# Substitutions in an antibody Fv against a bacterial RidA family protein

The target was a bacterial RidA family protein: MQSGAVYSDQAPAAVGPYSQARWAGDFLFVSGQIGLEPAKGQLVNGGVQFQAIQAMRNLAAILQAAGLGWTQVVKVTIFLANMVDFAVVNQAYASFFEEGAALPARVCVAVAGLPKGALVEIEAVACKG

The starting Fv, with residues marked VH or VL and numbered sequentially along each chain, was: VH: QVQLQESGPGLVKPSETLSLTCTVSGFSVSKYAHHWVRQAPGKGLEWLGVIRVFGIADYNTPFTSRLTISVDTSKNQFSLKLSSVTAADTAVYYCARWQWNPKPHWGQGTLVTVSS VL: EIVLTQSPDFQSVTPKEKVTITCRASQSVSTSLHWYQQKPDQSPKLLIKHANQLSSGIPSRFSGSGSGTDFTLTINSLEAEDAATYYCQQTQTLLRTFGQGTKLEIK

The predicted pose of the binder on its target:
Amino acid sequence: MQSGAVYSDQAPAAVGPYSQARWAGDFLFVSGQIGLEPAKGQLVNGGVQFQAIQAMRNLAAILQAAGLGWTQVVKVTIFLANMVDFAVVNQAYASFFEEGAALPARVCVAVAGLPKGALVEIEAVACKG
Amino acid sequence: QVQLQESGPGLVKPSETLSLTCTVSGFSVSKYAHHWVRQAPGKGLEWLGVIRVFGIADYNTPFTSRLTISVDTSKNQFSLKLSSVTAADTAVYYCARWQWNPKPHWGQGTLVTVSS
Amino acid sequence: EIVLTQSPDFQSVTPKEKVTITCRASQSVSTSLHWYQQKPDQSPKLLIKHANQLSSGIPSRFSGSGSGTDFTLTINSLEAEDAATYYCQQTQTLLRTFGQGTKLEIK
Repeated sequence: MQSGAVYSDQAPAAVGPYSQARWAGDFLFVSGQIGLEPAKGQLVNGGVQFQAIQAMRNLAAILQAAGLGWTQVVKVTIFLANMVDFAVVNQAYASFFEEGAALPARVCVAVAGLPKGALVEIEAVACKG
Repeated sequence: QVQLQESGPGLVKPSETLSLTCTVSGFSVSKYAHHWVRQAPGKGLEWLGVIRVFGIADYNTPFTSRLTISVDTSKNQFSLKLSSVTAADTAVYYCARWQWNPKPHWGQGTLVTVSS
Repeated sequence: EIVLTQSPDFQSVTPKEKVTITCRASQSVSTSLHWYQQKPDQSPKLLIKHANQLSSGIPSRFSGSGSGTDFTLTINSLEAEDAATYYCQQTQTLLRTFGQGTKLEIK
């Protein structure tokens, strides 16, 4: 039985006053993920497309630590440094969903800036049941 | 219309590198994630790994040191290289696409034998 | 890694019988469990997706049930063409895994 906080060593460690994810009833709230390599805590090279893939890997690791997968994610928010990157980030995002899966509700917006100069940040809300 | 087809040498010597290519048609290889699966003779299916969009791969744990999956978008192909092979790597190798819509599609499989 | 254990490994069956194959996951996979059929010298064919959704073109005698750790594939009235090996697969985690397989043969 989880007491609220979720931790995965396969995702970047929290470096501030937040949890990687928290349970509230049947809902898991996952902190926004940027394209940090888990071991080094550095943004991956190669630009926004590589950062988007890594952010999704980080989310997947946190979901797995909570016993969940993508089919249980009900809401996704995508933050972009620049809206011109929408199509390539969407392509990265879509590659994590399998045939026939229920897809989460989603919003995508551009922002003035993201932590560590990241080009994309993705957060998720999942529901256990 | 949609087709995946494996190709490569059917015989590989121990300690060498097994190299296979999957040619896709009816869609762009760059648009979806693609998988490699193998099946040793008389055994079950074993997932090897996936190559995602932009050429970024994830591998099954036992293979992380020996396996490379790559994509060549100009040829509409993705490939597998497995280094330092032994007789235990003898298997039918399948390529597949499993991403959301359309339904999963598998290649026909190609037998690779590792023998002196 | 999520280990999938199928039961039985092998079953000799008579046409028209109801056949039940089980798959147990070492940890919850929710409904992200799928069933494949593989005939000799053929690639695997998707039968059931997401525990209980029949794939297009698959006969209605096939059905799936379960969630979490315990799943069942049922063939309600076996036909001779159903002789094959059946595999469950989970996609809950990024690292996909398959069950060891269940081989059905016709008596």

Every structure and binding outcome here was a computed prediction, with no measurement behind it.

## The VL loops and VH CDR-H3

Round 1 combined VL S30G + T93R and was expected to hurt binding. In the starting design, VL S30 had rested against Q72 of the target and VL T93 against its Q64, both in helices. The variant could not be placed reliably on the target, so its new contacts were unknown. Glycine removed a side chain while arginine added a long, charged one, and either might have been responsible.

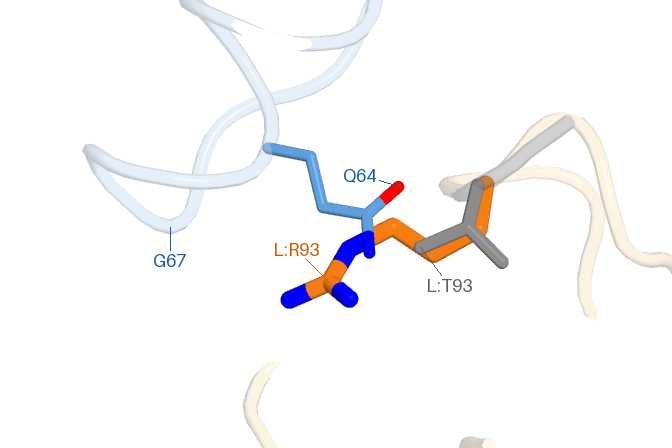
VL T93R near target Q64 and G67, with the old side chain in gray, the new one in orange and target residues in blue. Only one of the repeated predictions is pictured each time, with dashes for its possible hydrogen bonds; the description keeps to bonds found in a majority of the models.

VH Q99K + VL H50Y, in round 2, was expected to hurt as well. VH Q99 had hydrogen-bonded to the backbone of target A94 and touched S95. VL H50 had bonded to the backbone of target E99 while lying against G100 and A101. No dependable pose emerged for the pair. Hydrogen bonds to a backbone demand a particular reach and angle, which lysine or the larger tyrosine may not have matched.

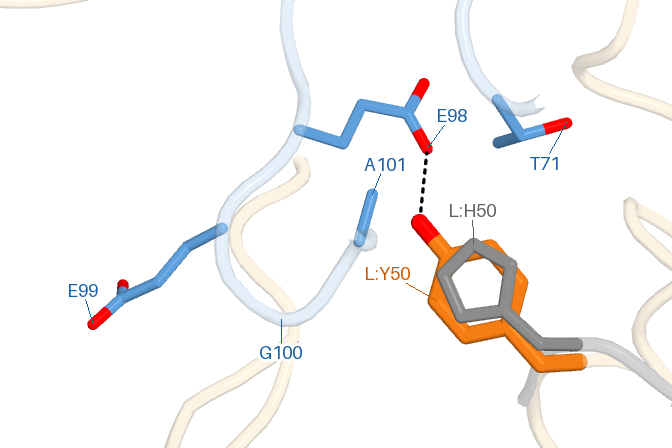
VL H50Y beside target T71 and the loop from E98 to A101.

## CDR-H2 at target F50, I53 and F96

In round 3, VH R52K + I56T was expected to hurt badly. VH R52 had lain against target I53 and F96, and VH I56 against target F50 and I53, together covering a hydrophobic patch. Lysine lacks arginine's flat guanidinium group, and threonine is smaller and more polar than isoleucine. Poorer coverage of the patch was a plausible cause, although the variant's position was too uncertain to show it.

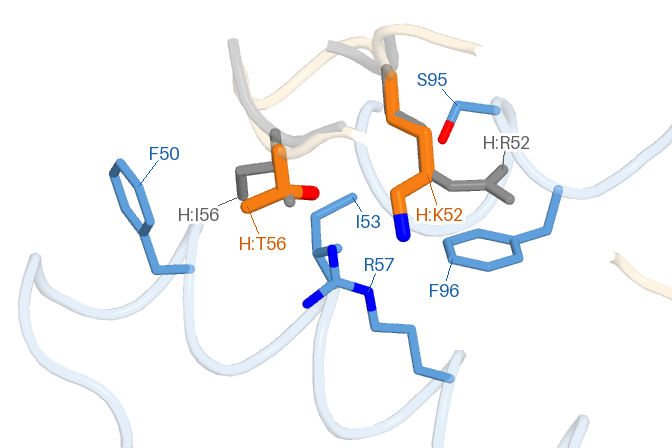
VH R52K + I56T, laid onto the earlier design's pose, with target F50, I53, R57, S95 and F96.

## The CDR3 loops and the target's loops

Round 4 tested VH W100F alone, a substitution expected to hurt. The tryptophan had nestled against target A94, F97 and E98, its backbone hydrogen-bonded to that of F97. With phenylalanine, the complex could not be modelled with confidence. An aromatic ring by itself was apparently insufficient, suggesting that the size or shape of the indole mattered.

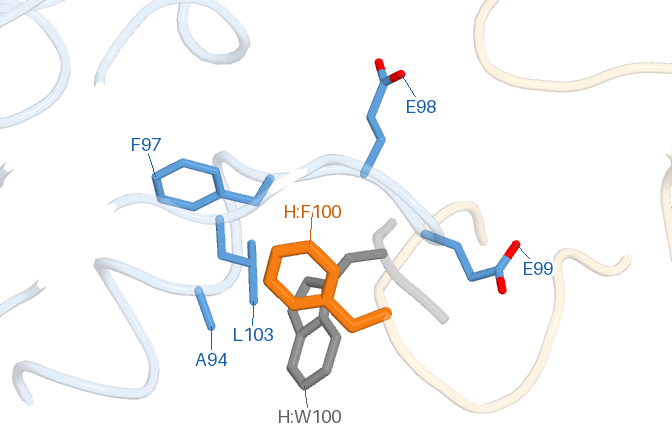
VH W100F among target A94, F97, E98, E99 and L103.

The substitution in round 5, VL Q92F, was also expected to hurt. The glutamine had lain along target loop residues L68 and G69 and hydrogen-bonded to target Q72. A phenyl ring cannot make that bond and needs more room, though without a trustworthy pose neither explanation could be checked. The starting Fv remained the working design.

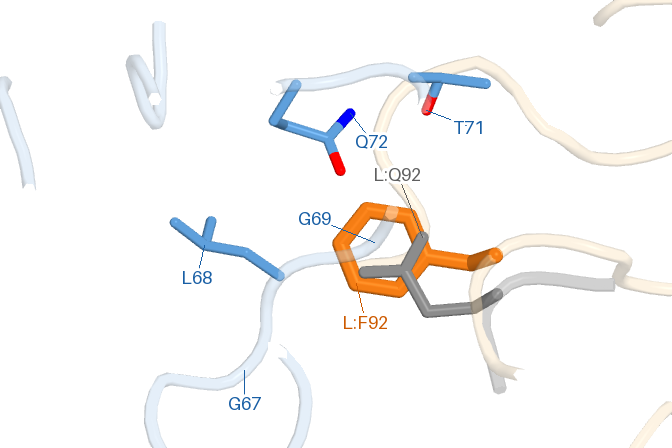
VL Q92F beside target G67, L68, G69, T71 and Q72.

## CDR-H1 and CDR-L3 at the target's helices

Round 6 introduced VH A33N, which was expected to help and entered the working design. Alanine had only grazed target S95. Asparagine settled against that residue and hydrogen-bonded to its backbone. Carbonyl groups near the end of a helix often lack partners within it, so an amide long enough to reach one probably suited this site.

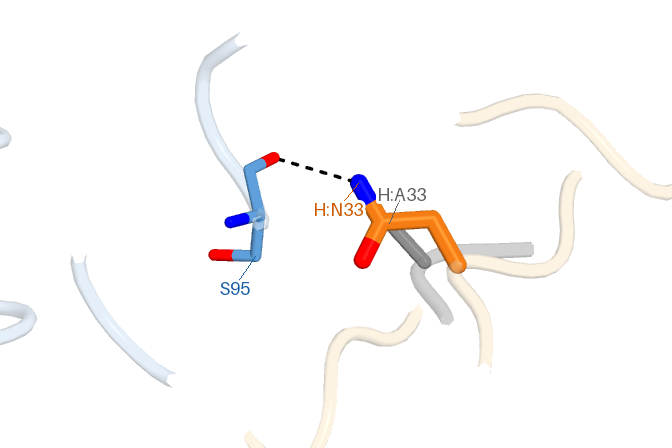
VH A33N next to target S95.

Compared with that design, VL Q92L in round 7 was expected to hurt. Leucine preserved the packing against target L68 and G69 but gave up glutamine's hydrogen bonds to target Q72 and the G67 backbone. Taken with the phenylalanine result, this suggested that the position needed a polar tip as well as a fitting shape.

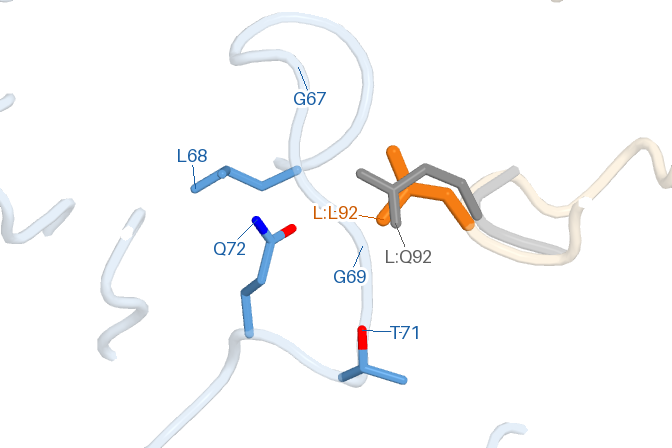
VL Q92L with target G67, L68, G69, T71 and Q72.

## CDR-H2 between target R57 and Q91

VH R52F + I56L came in round 8 and was expected to hurt severely. In the working design, VH R52 now hydrogen-bonded to the backbone of target S95 and touched S95 and F96, while VH I56 still covered target F50 and I53. The variant had no credible placement. Hydrophobic character alone seemed insufficient here: phenylalanine could not supply arginine's bond, and leucine branches differently from isoleucine. Their separate effects were unknown.

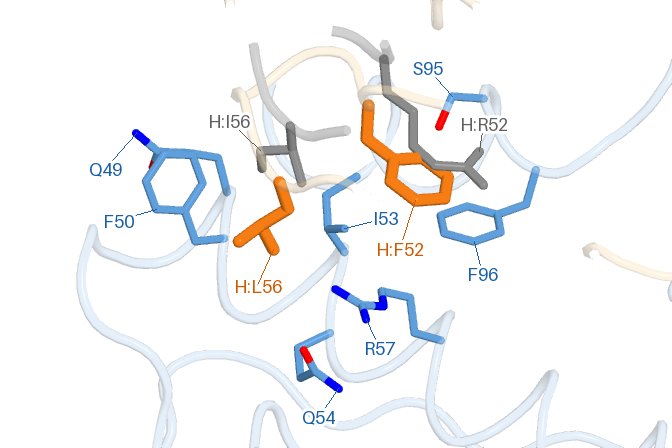
VH R52F + I56L facing target residues that include F50, I53, S95 and F96.

Round 9 paired VH V53I + D58Y, and this too was expected to hurt greatly. VH V53 had touched target Q91, and VH D58 had formed a salt bridge with target R57. The new contacts could not be assigned with confidence. Removing the charge opposite R57 was a likely cost, but crowding by the larger isoleucine could not be excluded.

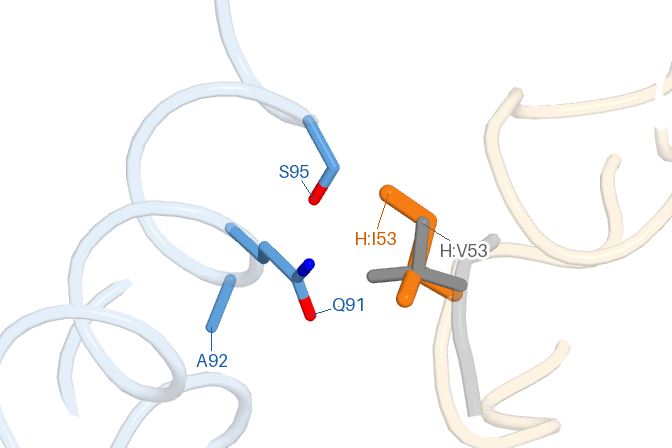
VH V53I, laid onto the earlier design's pose, near target Q91, A92 and S95.

In round 10, VH D58E was expected to make little difference and was not kept. Glutamate maintained the salt bridge and added packing against target R57, while VH R52 lost its packing against target S95. The site appeared to accept either length of acidic side chain.

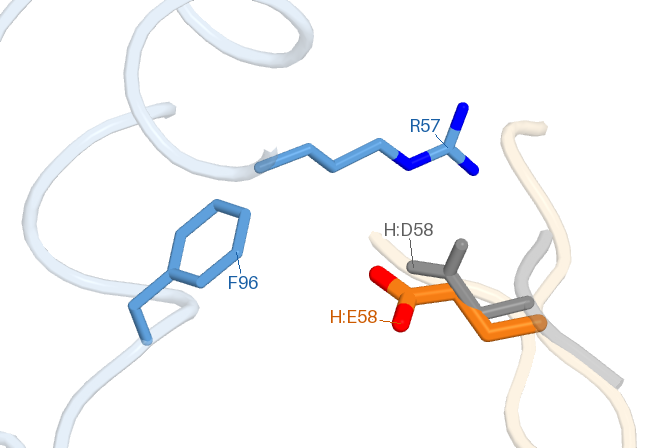
VH D58E with target R57 and F96.

## Around target S95, E98 and E99

Round 11 made the substitution VH N33S, which was expected to hurt. Serine only brushed target S95, losing the close fit and backbone hydrogen bond of asparagine. It thus resembled the original alanine, implying that a polar group was useful here only with enough reach. Asparagine stayed.

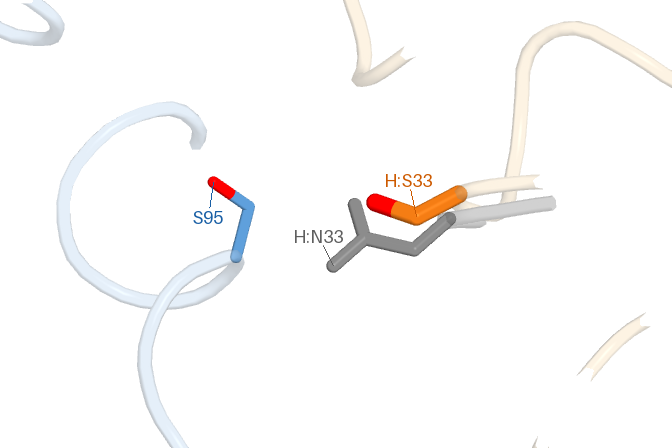
VH N33S beside target S95.

VL T91V, in round 12, was expected neither to help nor to hurt, and threonine was retained. Valine, which has nearly the same shape, still leaned on target E98 but could not reproduce threonine's hydrogen bond to it. That bond seemed to contribute little, perhaps because E98 had other polar partners.

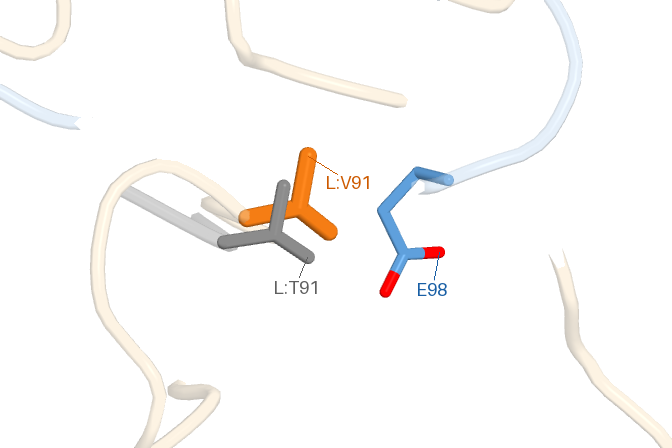
VL T91V against target E98.

Round 13 brought VH P102A, which was expected to help and joined VH A33N in the working design. Proline and alanine both made only glancing contact with target E99, and VH W100 lost its contact with target L103, so the contacts did not explain the gain. Releasing proline's constraint on the CDR-H3 backbone was one possibility.

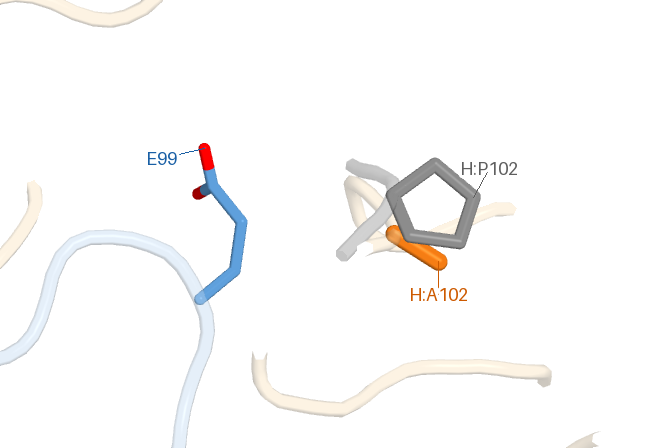
VH P102A near target E99.

## CDR-L2, CDR-L3 and CDR-H2

The pair in round 14, VL H50T + L94F, was expected to hurt. The histidine had hydrogen-bonded to the target backbone at E99 and A101 and rested on G100 and A101, whereas threonine kept only the G100 contact. VL L94 had touched target F96, but phenylalanine found no lasting partner.

Nearby, VL S30, VL Q92 and VL T93 lost their packing against target Q72, G69 and Q64, respectively. In exchange, VH W100 reached target L103 and VL Q92 bonded to target T71. The missing backbone bonds and looser VL packing may have outweighed these gains, but neither substitution could be singled out.

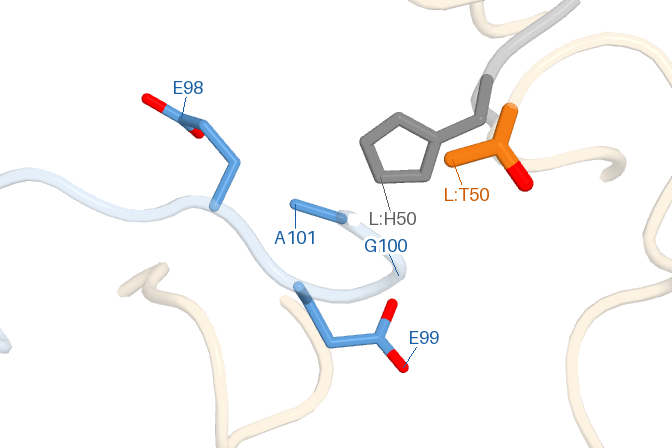
VL H50T along the target loop from E98 to A101.

Round 15 returned to VH D58E, now alongside VH A102, and binding was expected to stay about level. Glutamate again kept the salt bridge and lay against target R57. VH F54 gained contact with target F50, and VL Q53 bonded to the backbone of target G100. The extra contacts brought no clear predicted benefit, and aspartate remained.

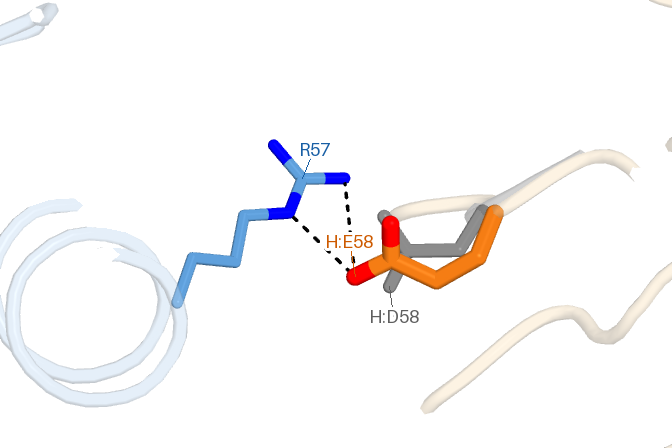
VH D58E opposite target R57.

## CDR-H3 and CDR-L3

In round 16, VH W100K + VL Q92I was expected to hurt substantially. Lysine lay against target E98 and L103, abandoning tryptophan's packing with A94 and F97 and its backbone bond to F97. Isoleucine, like leucine earlier, touched target L68 and G69 without bonding to Q72. Hydrogen bonds from VH W98 to target E98 and between the backbones of VH Q99 and target E99 also disappeared. Both substituted positions had been sensitive when changed alone, so both may have contributed.

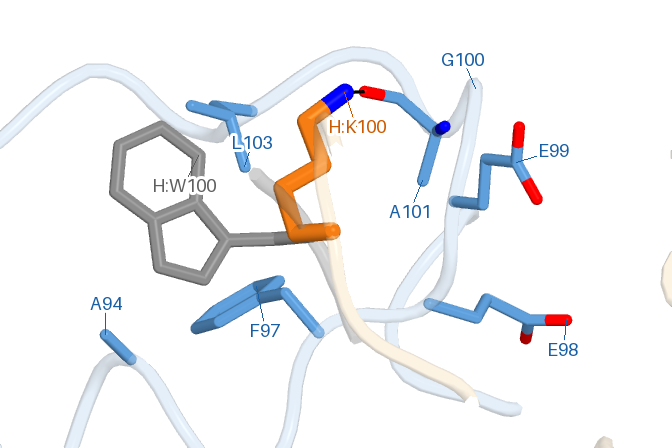
VH W100K with target A94, L103 and the loop from F97 to A101.

Round 17 combined VH W98T + VL L94M, which was expected to help substantially and was carried into the working design. VH W98 had hydrogen-bonded to target E98 and VL L94 had touched target F96, yet neither replacement held a persistent contact with the target. VH W100 regained target L103 while losing its backbone bond to F97, and VL Q53 bonded to the backbone of target G100.

These shifts did not account for so large a gain. The new side chains may have let the loops settle more favorably, but neither was tested alone.

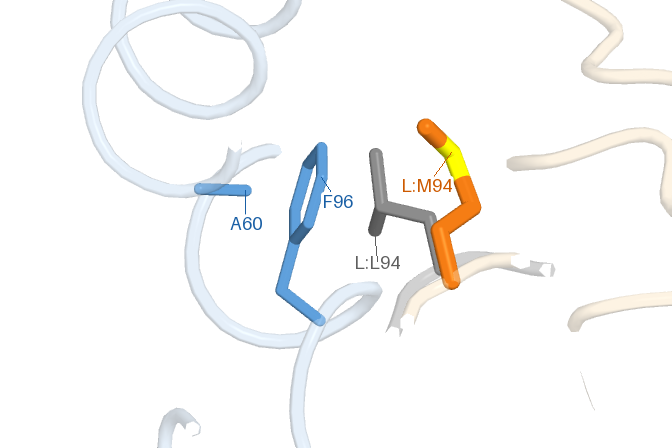
VL L94M near target A60 and F96.

## The interface as a whole

The best design carried VH A33N + W98T + P102A and VL L94M, and was predicted to bind far better than the start. Its sequence was: VH: QVQLQESGPGLVKPSETLSLTCTVSGFSVSKYNHHWVRQAPGKGLEWLGVIRVFGIADYNTPFTSRLTISVDTSKNQFSLKLSSVTAADTAVYYCARTQWNAKPHWGQGTLVTVSS VL: EIVLTQSPDFQSVTPKEKVTITCRASQSVSTSLHWYQQKPDQSPKLLIKHANQLSSGIPSRFSGSGSGTDFTLTINSLEAEDAATYYCQQTQTMLRTFGQGTKLEIK

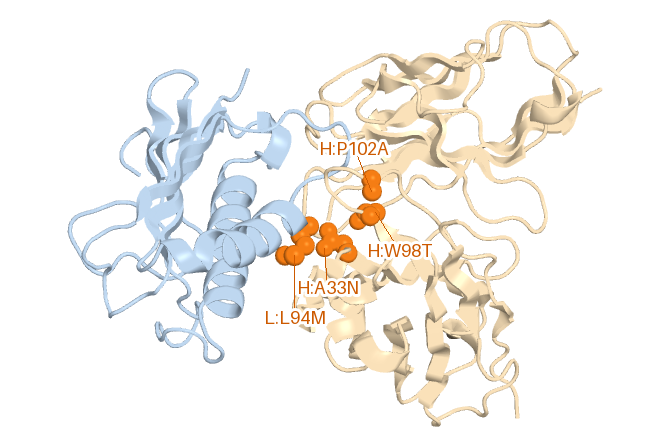
The whole final complex, with the target in pale blue, the binder in pale orange and side chains that differ from the start as orange spheres.

On the target's helices, the predictions favored hydrophobic packing bordered by polar contacts. VH F54, which was never varied, lay against target Q49, V88, Q91 and A92, and VH I56 covered target F50 and I53. Asparagine at VH 33 and arginine at VH 52 reached the backbone of target S95. An acid of either length at VH 58 paired with target R57, and the amide of VL Q92 bonded to target Q72.

Along the target loop from F97 to L103, they favored tryptophan at VH 100 and, on evidence from paired substitutions only, histidine at VL 50. The basic side chains of VL K49 and VL R96, also never varied, met target E99 and E98. Alanine at VH 102 was preferred to proline, and VH T98 with VL M94 to the original pair, despite little direct contact.

The predictions argued against short side chains at VH 33, nonpolar ones at VL 92 and a smaller ring at VH 100. They weighed most heavily against the joint replacements tried at VH 52 and 56, VH V53I + D58Y, and VH W100K + VL Q92I.